Student: The target is a putative spermidine/putrescine transport system ATP-binding protein from Hyphomicrobiales.

Target sequence: MNASQDKAVQVDSVCRRYGDVMAVDDVSFEVGHGEFVSLLGPSGCGKTTTLRMIAGFIMASDGTIRVNGRDVTYLPPEKREVGFVFQNYALWPHMTVAENVAFGLKLRKRDRAFIARKIEESLGVTGLSGYEDRLPRQLSGGQQQRVALARALAL

Starting minibinder: PPSRVFLTEVEPDGETQVVLFALPPTEAGARVFVRIAELAFGSRDPEATIREIRRLVEELARQ

Tutor: Every structure and binding effect discussed here is computed, not measured.

Student: Gain, loss or no change from glutamine 17 to isoleucine with alanine 30 to methionine?

Tutor: No predicted change, so the parent sequence stays. In the binder's first helix, Met30 adds the target's Val125 to an existing contact with Leu153. On the second strand, Ile17 only grazes the target's Leu40, where glutamine packed. These effects may cancel.

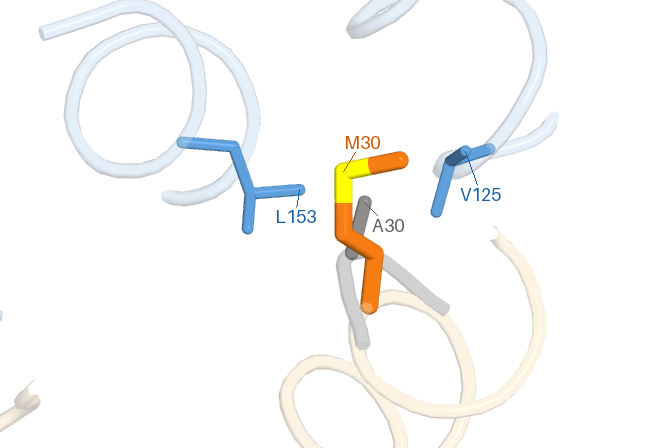
Alanine 30 to methionine near target Val125 and Leu153, with the old side chain gray, the new one orange and target residues blue. Only one of the repeated predictions is pictured each time, with dashes for its possible hydrogen bonds; the text goes by what most predictions agree on, which may be fewer bonds.

Student: Where does valine 18 to alanine with alanine 40 to leucine stand?

Tutor: Ahead in predicted binding, so this mutant becomes the parent sequence. Second-strand Ala18 keeps valine's backbone pairing with the target's Leu39 and its packing there and on Lys47 and Leu51. The binder's Leu20 now reaches that Leu51, perhaps because alanine leaves room. Helical position 40 makes no lasting contact either way, and neither substitution can be credited alone.

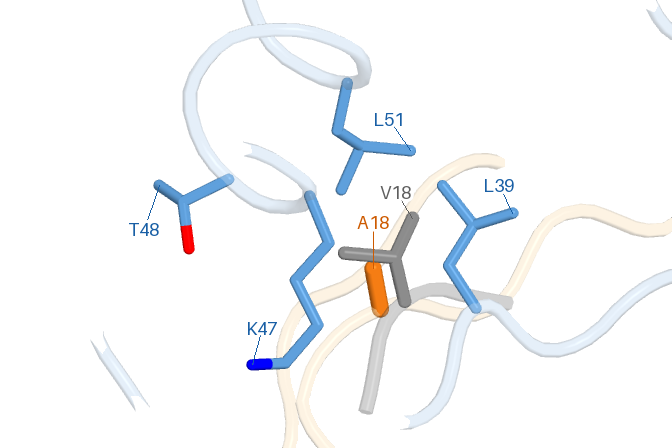
Valine 18 to alanine beside target Leu39, Lys47, Thr48 and Leu51.

Student: Does serine 3 to alanine with valine 19 to asparagine improve or spoil binding?

Tutor: Neither, by prediction. Loop residue Ala3 loses serine's hydrogen bond to the target's His33 but packs against it. Second-strand Asn19 bonds to the target's Ser38 and packs on Phe36, both only brushed by valine. The trade looks even, and the parent sequence stays.

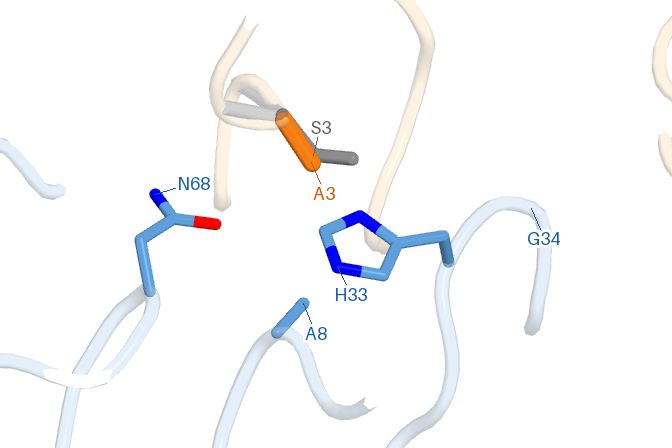
Serine 3 to alanine near target His33 and Asn68.

Student: Gain or loss from glutamate 11 to aspartate with arginine 31 to histidine?

Tutor: No predicted change, so neither is kept. Both acids at loop position 11 scarcely reach the target's Gln87. Helical His31 sits closer against the target's Val125 than arginine does, without evident benefit.

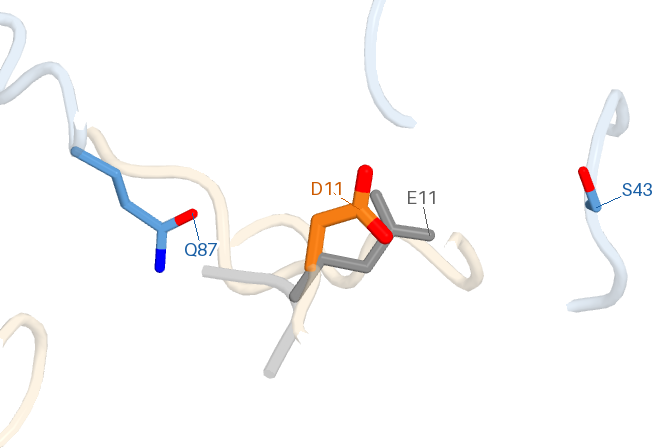
Glutamate 11 to aspartate near target Ser43 and Gln87.

Student: How does phenylalanine 6 to tyrosine with isoleucine 53 to alanine compare?

Tutor: It is predicted to be ahead, and both substitutions carry forward. First-strand Tyr6 largely gives up phenylalanine's packing on the target's Ala152 and Leu153. In the second helix, Ala53 still touches the target's Phe36, while nearby Val57 gains the target's Gly34. A smaller side chain may let that helix settle closer.

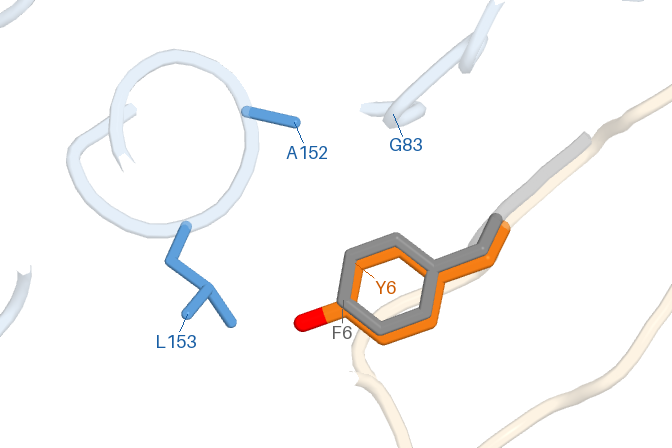
Phenylalanine 6 to tyrosine near target Gly83, Ala152 and Leu153.

Student: Does proline 12 to histidine with alanine 61 to arginine help or hurt?

Tutor: It hurts predicted binding and is dropped. Loop position 12 stays clear of the target. Arg61 loses alanine's contact with the target's Gly34, and the binder's Val57 loses Gly34 and Glu35, suggesting that the long, charged side chain displaces the helix end.

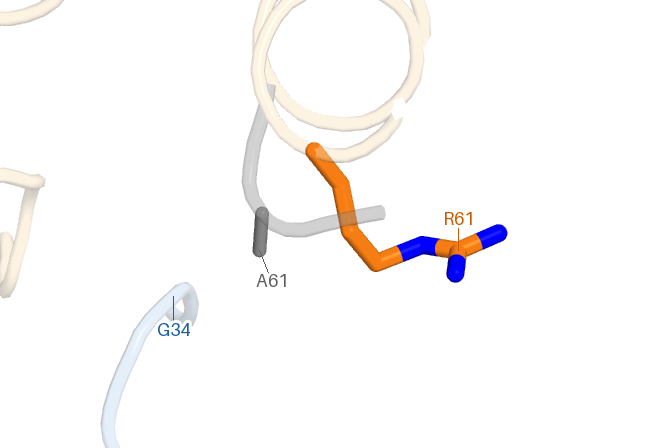
Alanine 61 to arginine near target Gly34.

Student: Gain or loss from arginine 4 to glutamine, phenylalanine 21 to tyrosine and alanine 22 to proline?

Tutor: No predicted change, so the parent sequence stays. First-strand Gln4 bonds to the target's backbone at Glu81, replacing arginine's bonds at Ala152, Leu153 and Leu155. Second-strand Tyr21 keeps the target's Phe36. Pro22, lacking an amide hydrogen, loses backbone pairing with the target's Gly34 and Glu35, but its packing on Ala8 and Val31 may compensate.

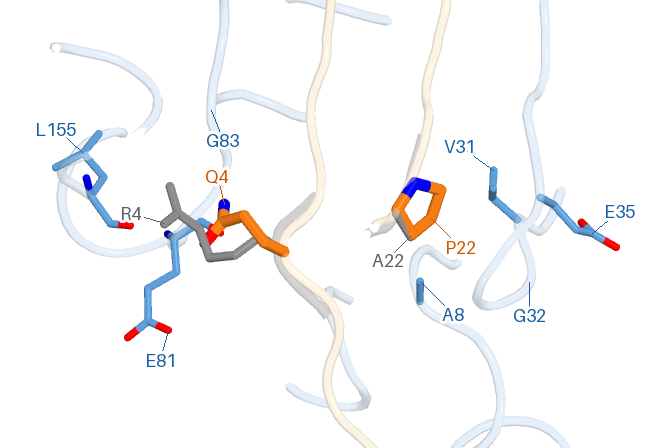
Alanine 22 to proline and arginine 4 to glutamine near target Ala8, Val31, Glu35 and Glu81.

Student: Where does alanine 22 to arginine, phenylalanine 33 to leucine and alanine 37 to glycine stand?

Tutor: Far behind in the prediction, with no reliable bound arrangement, so it is discarded. In the parent sequence's first helix, Phe33 covers the target's Val85, Leu149 and Leu153, and Ala37 touches Leu149. Shrinking both could strip that hydrophobic patch, while Arg22 could disturb strand pairing.

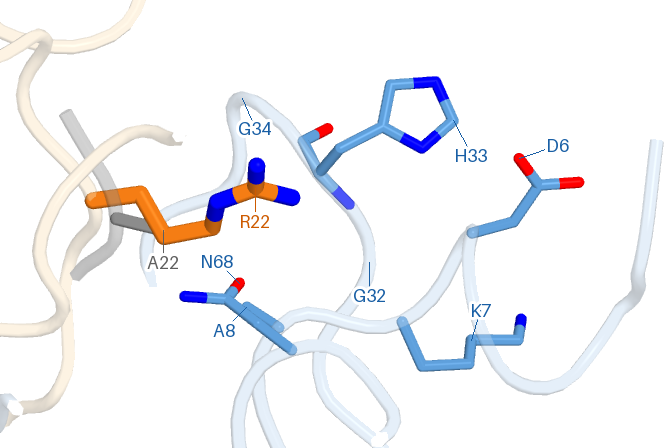
Alanine 22 to arginine near target Ala8, His33, Gly34 and Asn68.

Student: Does proline 2 to asparagine with leucine 7 to aspartate improve or spoil binding?

Tutor: It spoils predicted binding badly and is not kept. Loop position 2 still touches the target's Asn68. First-strand Leu7 nestles among the target's Leu51, Ile54, Ala55, Val82 and Phe84; aspartate keeps the backbone pairing but, of those, reaches only Leu51 and Phe84. Burying a charge in this oily pocket is probably costly.

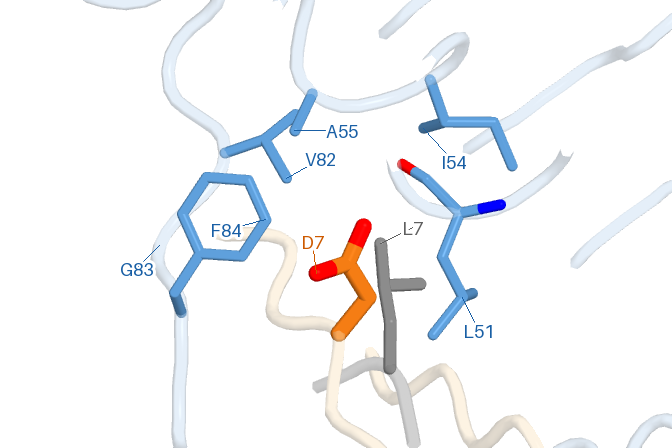
Leucine 7 to aspartate among target Leu51, Ile54, Ala55, Val82 and Phe84.

Student: Gain or loss from alanine 22 to arginine with valine 57 to isoleucine?

Tutor: A large predicted loss, with no trustworthy placement, so both go. Val57 normally lies on the target's Gly34, Glu35 and Phe36, and isoleucine might crowd them. But Arg22 recurs here, making bulk at the strand's end the likelier cause.

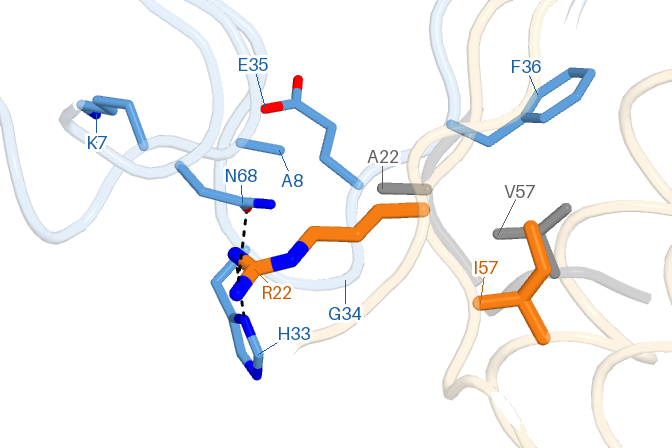
Alanine 22 to arginine and valine 57 to isoleucine near target His33, Gly34, Glu35 and Phe36.

Student: How does glutamate 9 to methionine with leucine 20 to isoleucine compare?

Tutor: It falls behind in predicted binding and is dropped. First-strand Met9 gains backbone pairing with the target's Val85 and Gln87 but cannot form glutamate's salt bridge to Arg52. Ile20, branched nearer the backbone, keeps the target's Phe29, Val31 and Leu51 but loses Leu39. Either loss could matter.

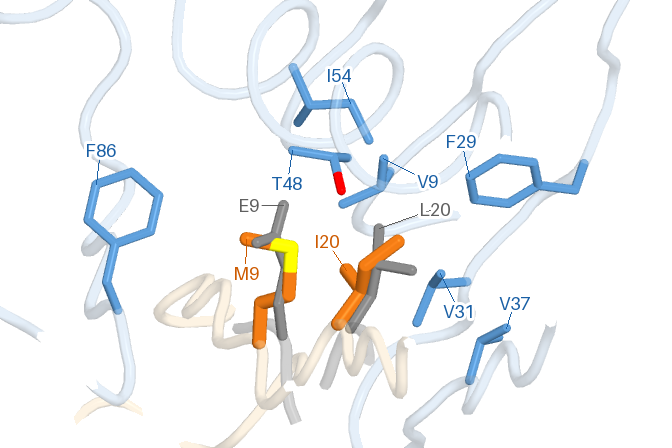
Leucine 20 to isoleucine and glutamate 9 to methionine near target Phe29, Val31, Thr48 and Phe86.

Student: Do glutamate 11 to asparagine, glutamate 15 to aspartate and isoleucine 50 to valine help or hurt?

Tutor: They hurt predicted binding, so the parent sequence stays. In the loop, Asn11 gains a hydrogen bond to the target's Gln87, and Asp15 loses a faint contact with Gly41. Second-helix Val50 still meets the target's Phe36. These contacts don't clearly explain the decline.

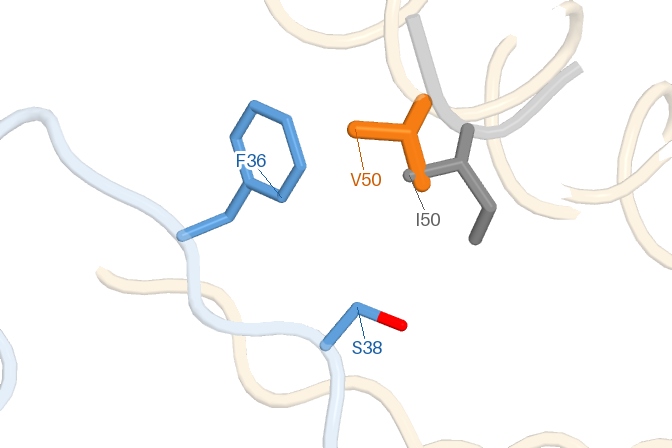
Isoleucine 50 to valine near target Phe36 and Ser38.

Student: Gain or loss from alanine 37 to isoleucine with alanine 53 to methionine?

Tutor: A predicted loss, so neither is kept. Ile37 adds the target's Val85 and Met53 retains Phe36, but the binder's Val19 and Arg54 both lose that ring. Extra bulk may wedge the surfaces apart.

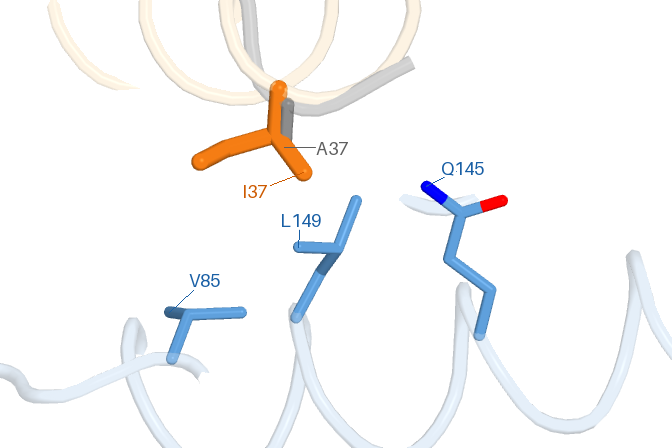
Alanine 37 to isoleucine near target Val85, Gln145 and Leu149.

Student: Where does valine 5 to arginine, phenylalanine 33 to leucine and arginine 54 to tyrosine stand?

Tutor: Far behind by prediction, without a dependable docking position, so it is discarded. First-strand Val5 normally fits against the target's Ala8, Val9 and Val82, an unlikely home for a charge. Phe33's ring is gone again, and helical position 54, beside the target's Phe36, changes too, so the cause is uncertain.

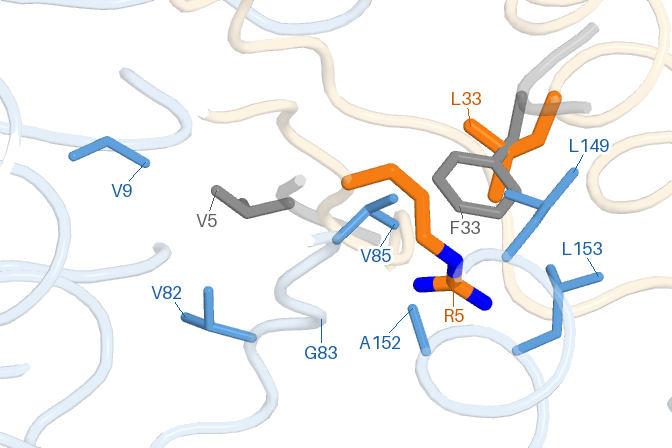
Valine 5 to arginine and phenylalanine 33 to leucine near target Val9, Val82, Val85, Leu149 and Leu153.

Student: Does leucine 7 to glutamine with alanine 61 to threonine improve or spoil binding?

Tutor: It sharply spoils predicted binding and is dropped. Thr61 keeps the target's Gly34. Gln7 retains most pocket contacts and bonds to the backbone of the target's Leu51, but loses Ala55. Taken with aspartate, this suggests that the pocket dislikes polarity even without charge.

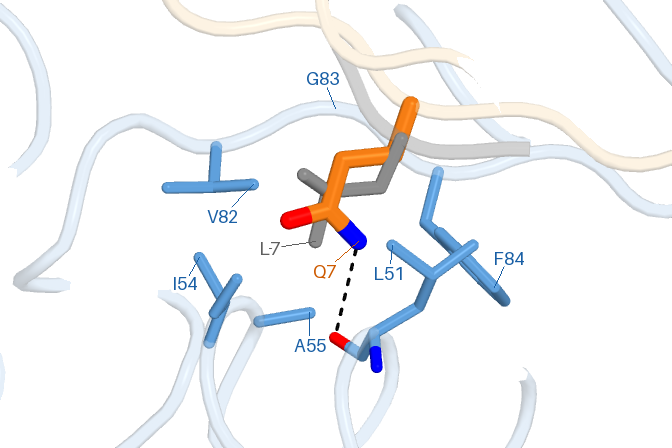
Leucine 7 to glutamine among target Leu51, Ile54, Ala55, Val82 and Phe84.

Student: Gain or loss from serine 3 to glutamine, phenylalanine 41 to serine and alanine 53 to glutamate?

Tutor: A large predicted loss, with no credible complex, so none is kept. Serine probably cannot replace first-helix Phe41 against the target's Val85, Gln87 and Gln145. Glu53 would press a charge toward the target's Phe36, and Gln3 might disrupt the bond to His33.

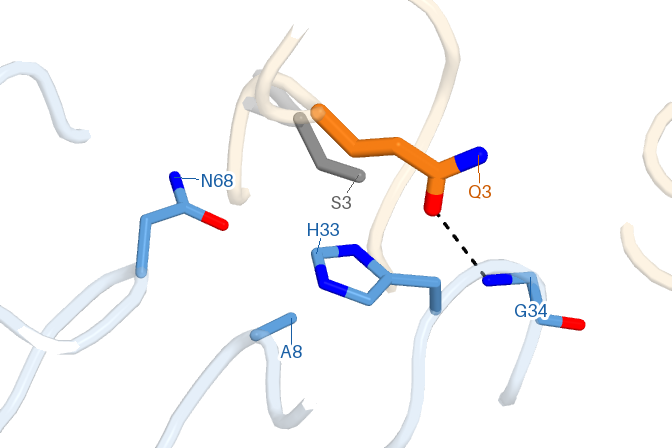
Serine 3 to glutamine near target His33 and Asn68.

Student: How does arginine 4 to isoleucine with alanine 22 to glutamine compare?

Tutor: Far behind in the prediction, with no settled binding mode, so both go. Isoleucine cannot make Arg4's side-chain hydrogen bonds to the target's backbone. Gln22, like arginine, may be too long to fit beside the target's Gly34.

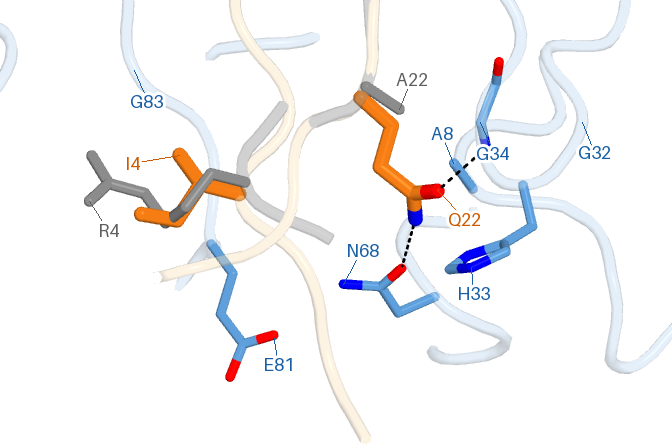
Alanine 22 to glutamine and arginine 4 to isoleucine near target Ala8, Gly34, Glu81 and Gly83.

Student: Do threonine 8 to isoleucine, valine 34 to leucine and isoleucine 50 to aspartate help or hurt?

Tutor: Together they improve predicted binding and carry forward. First-strand Ile8 packs on the target's Val85, replacing threonine's hydrogen bond to its backbone. First-helix Leu34 reaches the target's Val125, Leu149 and Leu153, which valine only skims. Asp50 keeps the target's Phe36 and adds a hydrogen bond to Ser38. Any of these could contribute.

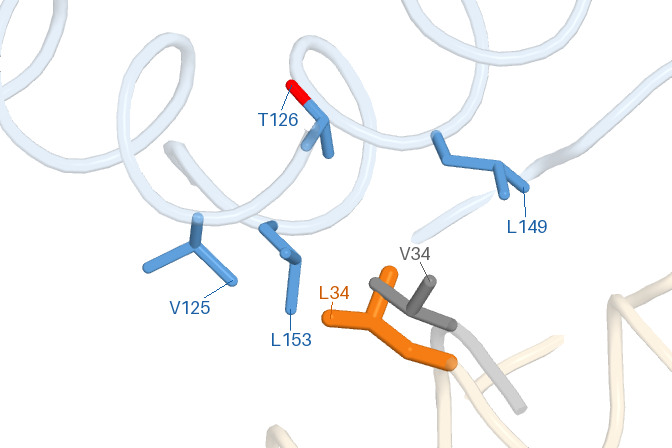
Valine 34 to leucine near target Val125, Thr126, Leu149 and Leu153.

Student: Which design is best overall?

Tutor: That last mutant, predicted to bind far better than the starting design: PPSRVYLIEVEPDGETQAVLFALPPTEAGARVFLRIAELLFGSRDPEATDREARRLVEELARQ

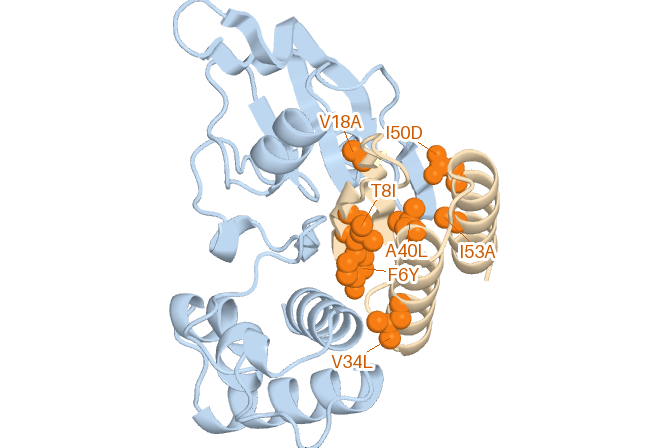
The final complex, with the target pale blue, the binder pale orange and side chains changed from the start as orange spheres.

Student: What does this target want from a binder?

Tutor: The predictions favor strands that pair with the target's backbone around Gly83 to Gln87 and Gly34 to Leu39, anchored by hydrophobic side chains at binder positions 5, 7 and 20. They favor the binder's Phe33, Leu34 and Phe41 over the patch formed by the target's Val85, Val125, Leu149 and Leu153, and small residues at binder positions 18, 22, 37, 53 and 61. At the margins, the binder's Glu9 and Asp50 suit the target's Arg52 and Ser38.

They disfavor polar side chains at binder position 7, long ones at 22, and loss of the rings at 33 and 41. Since every mutant combines substitutions, each of these preferences remains an inference.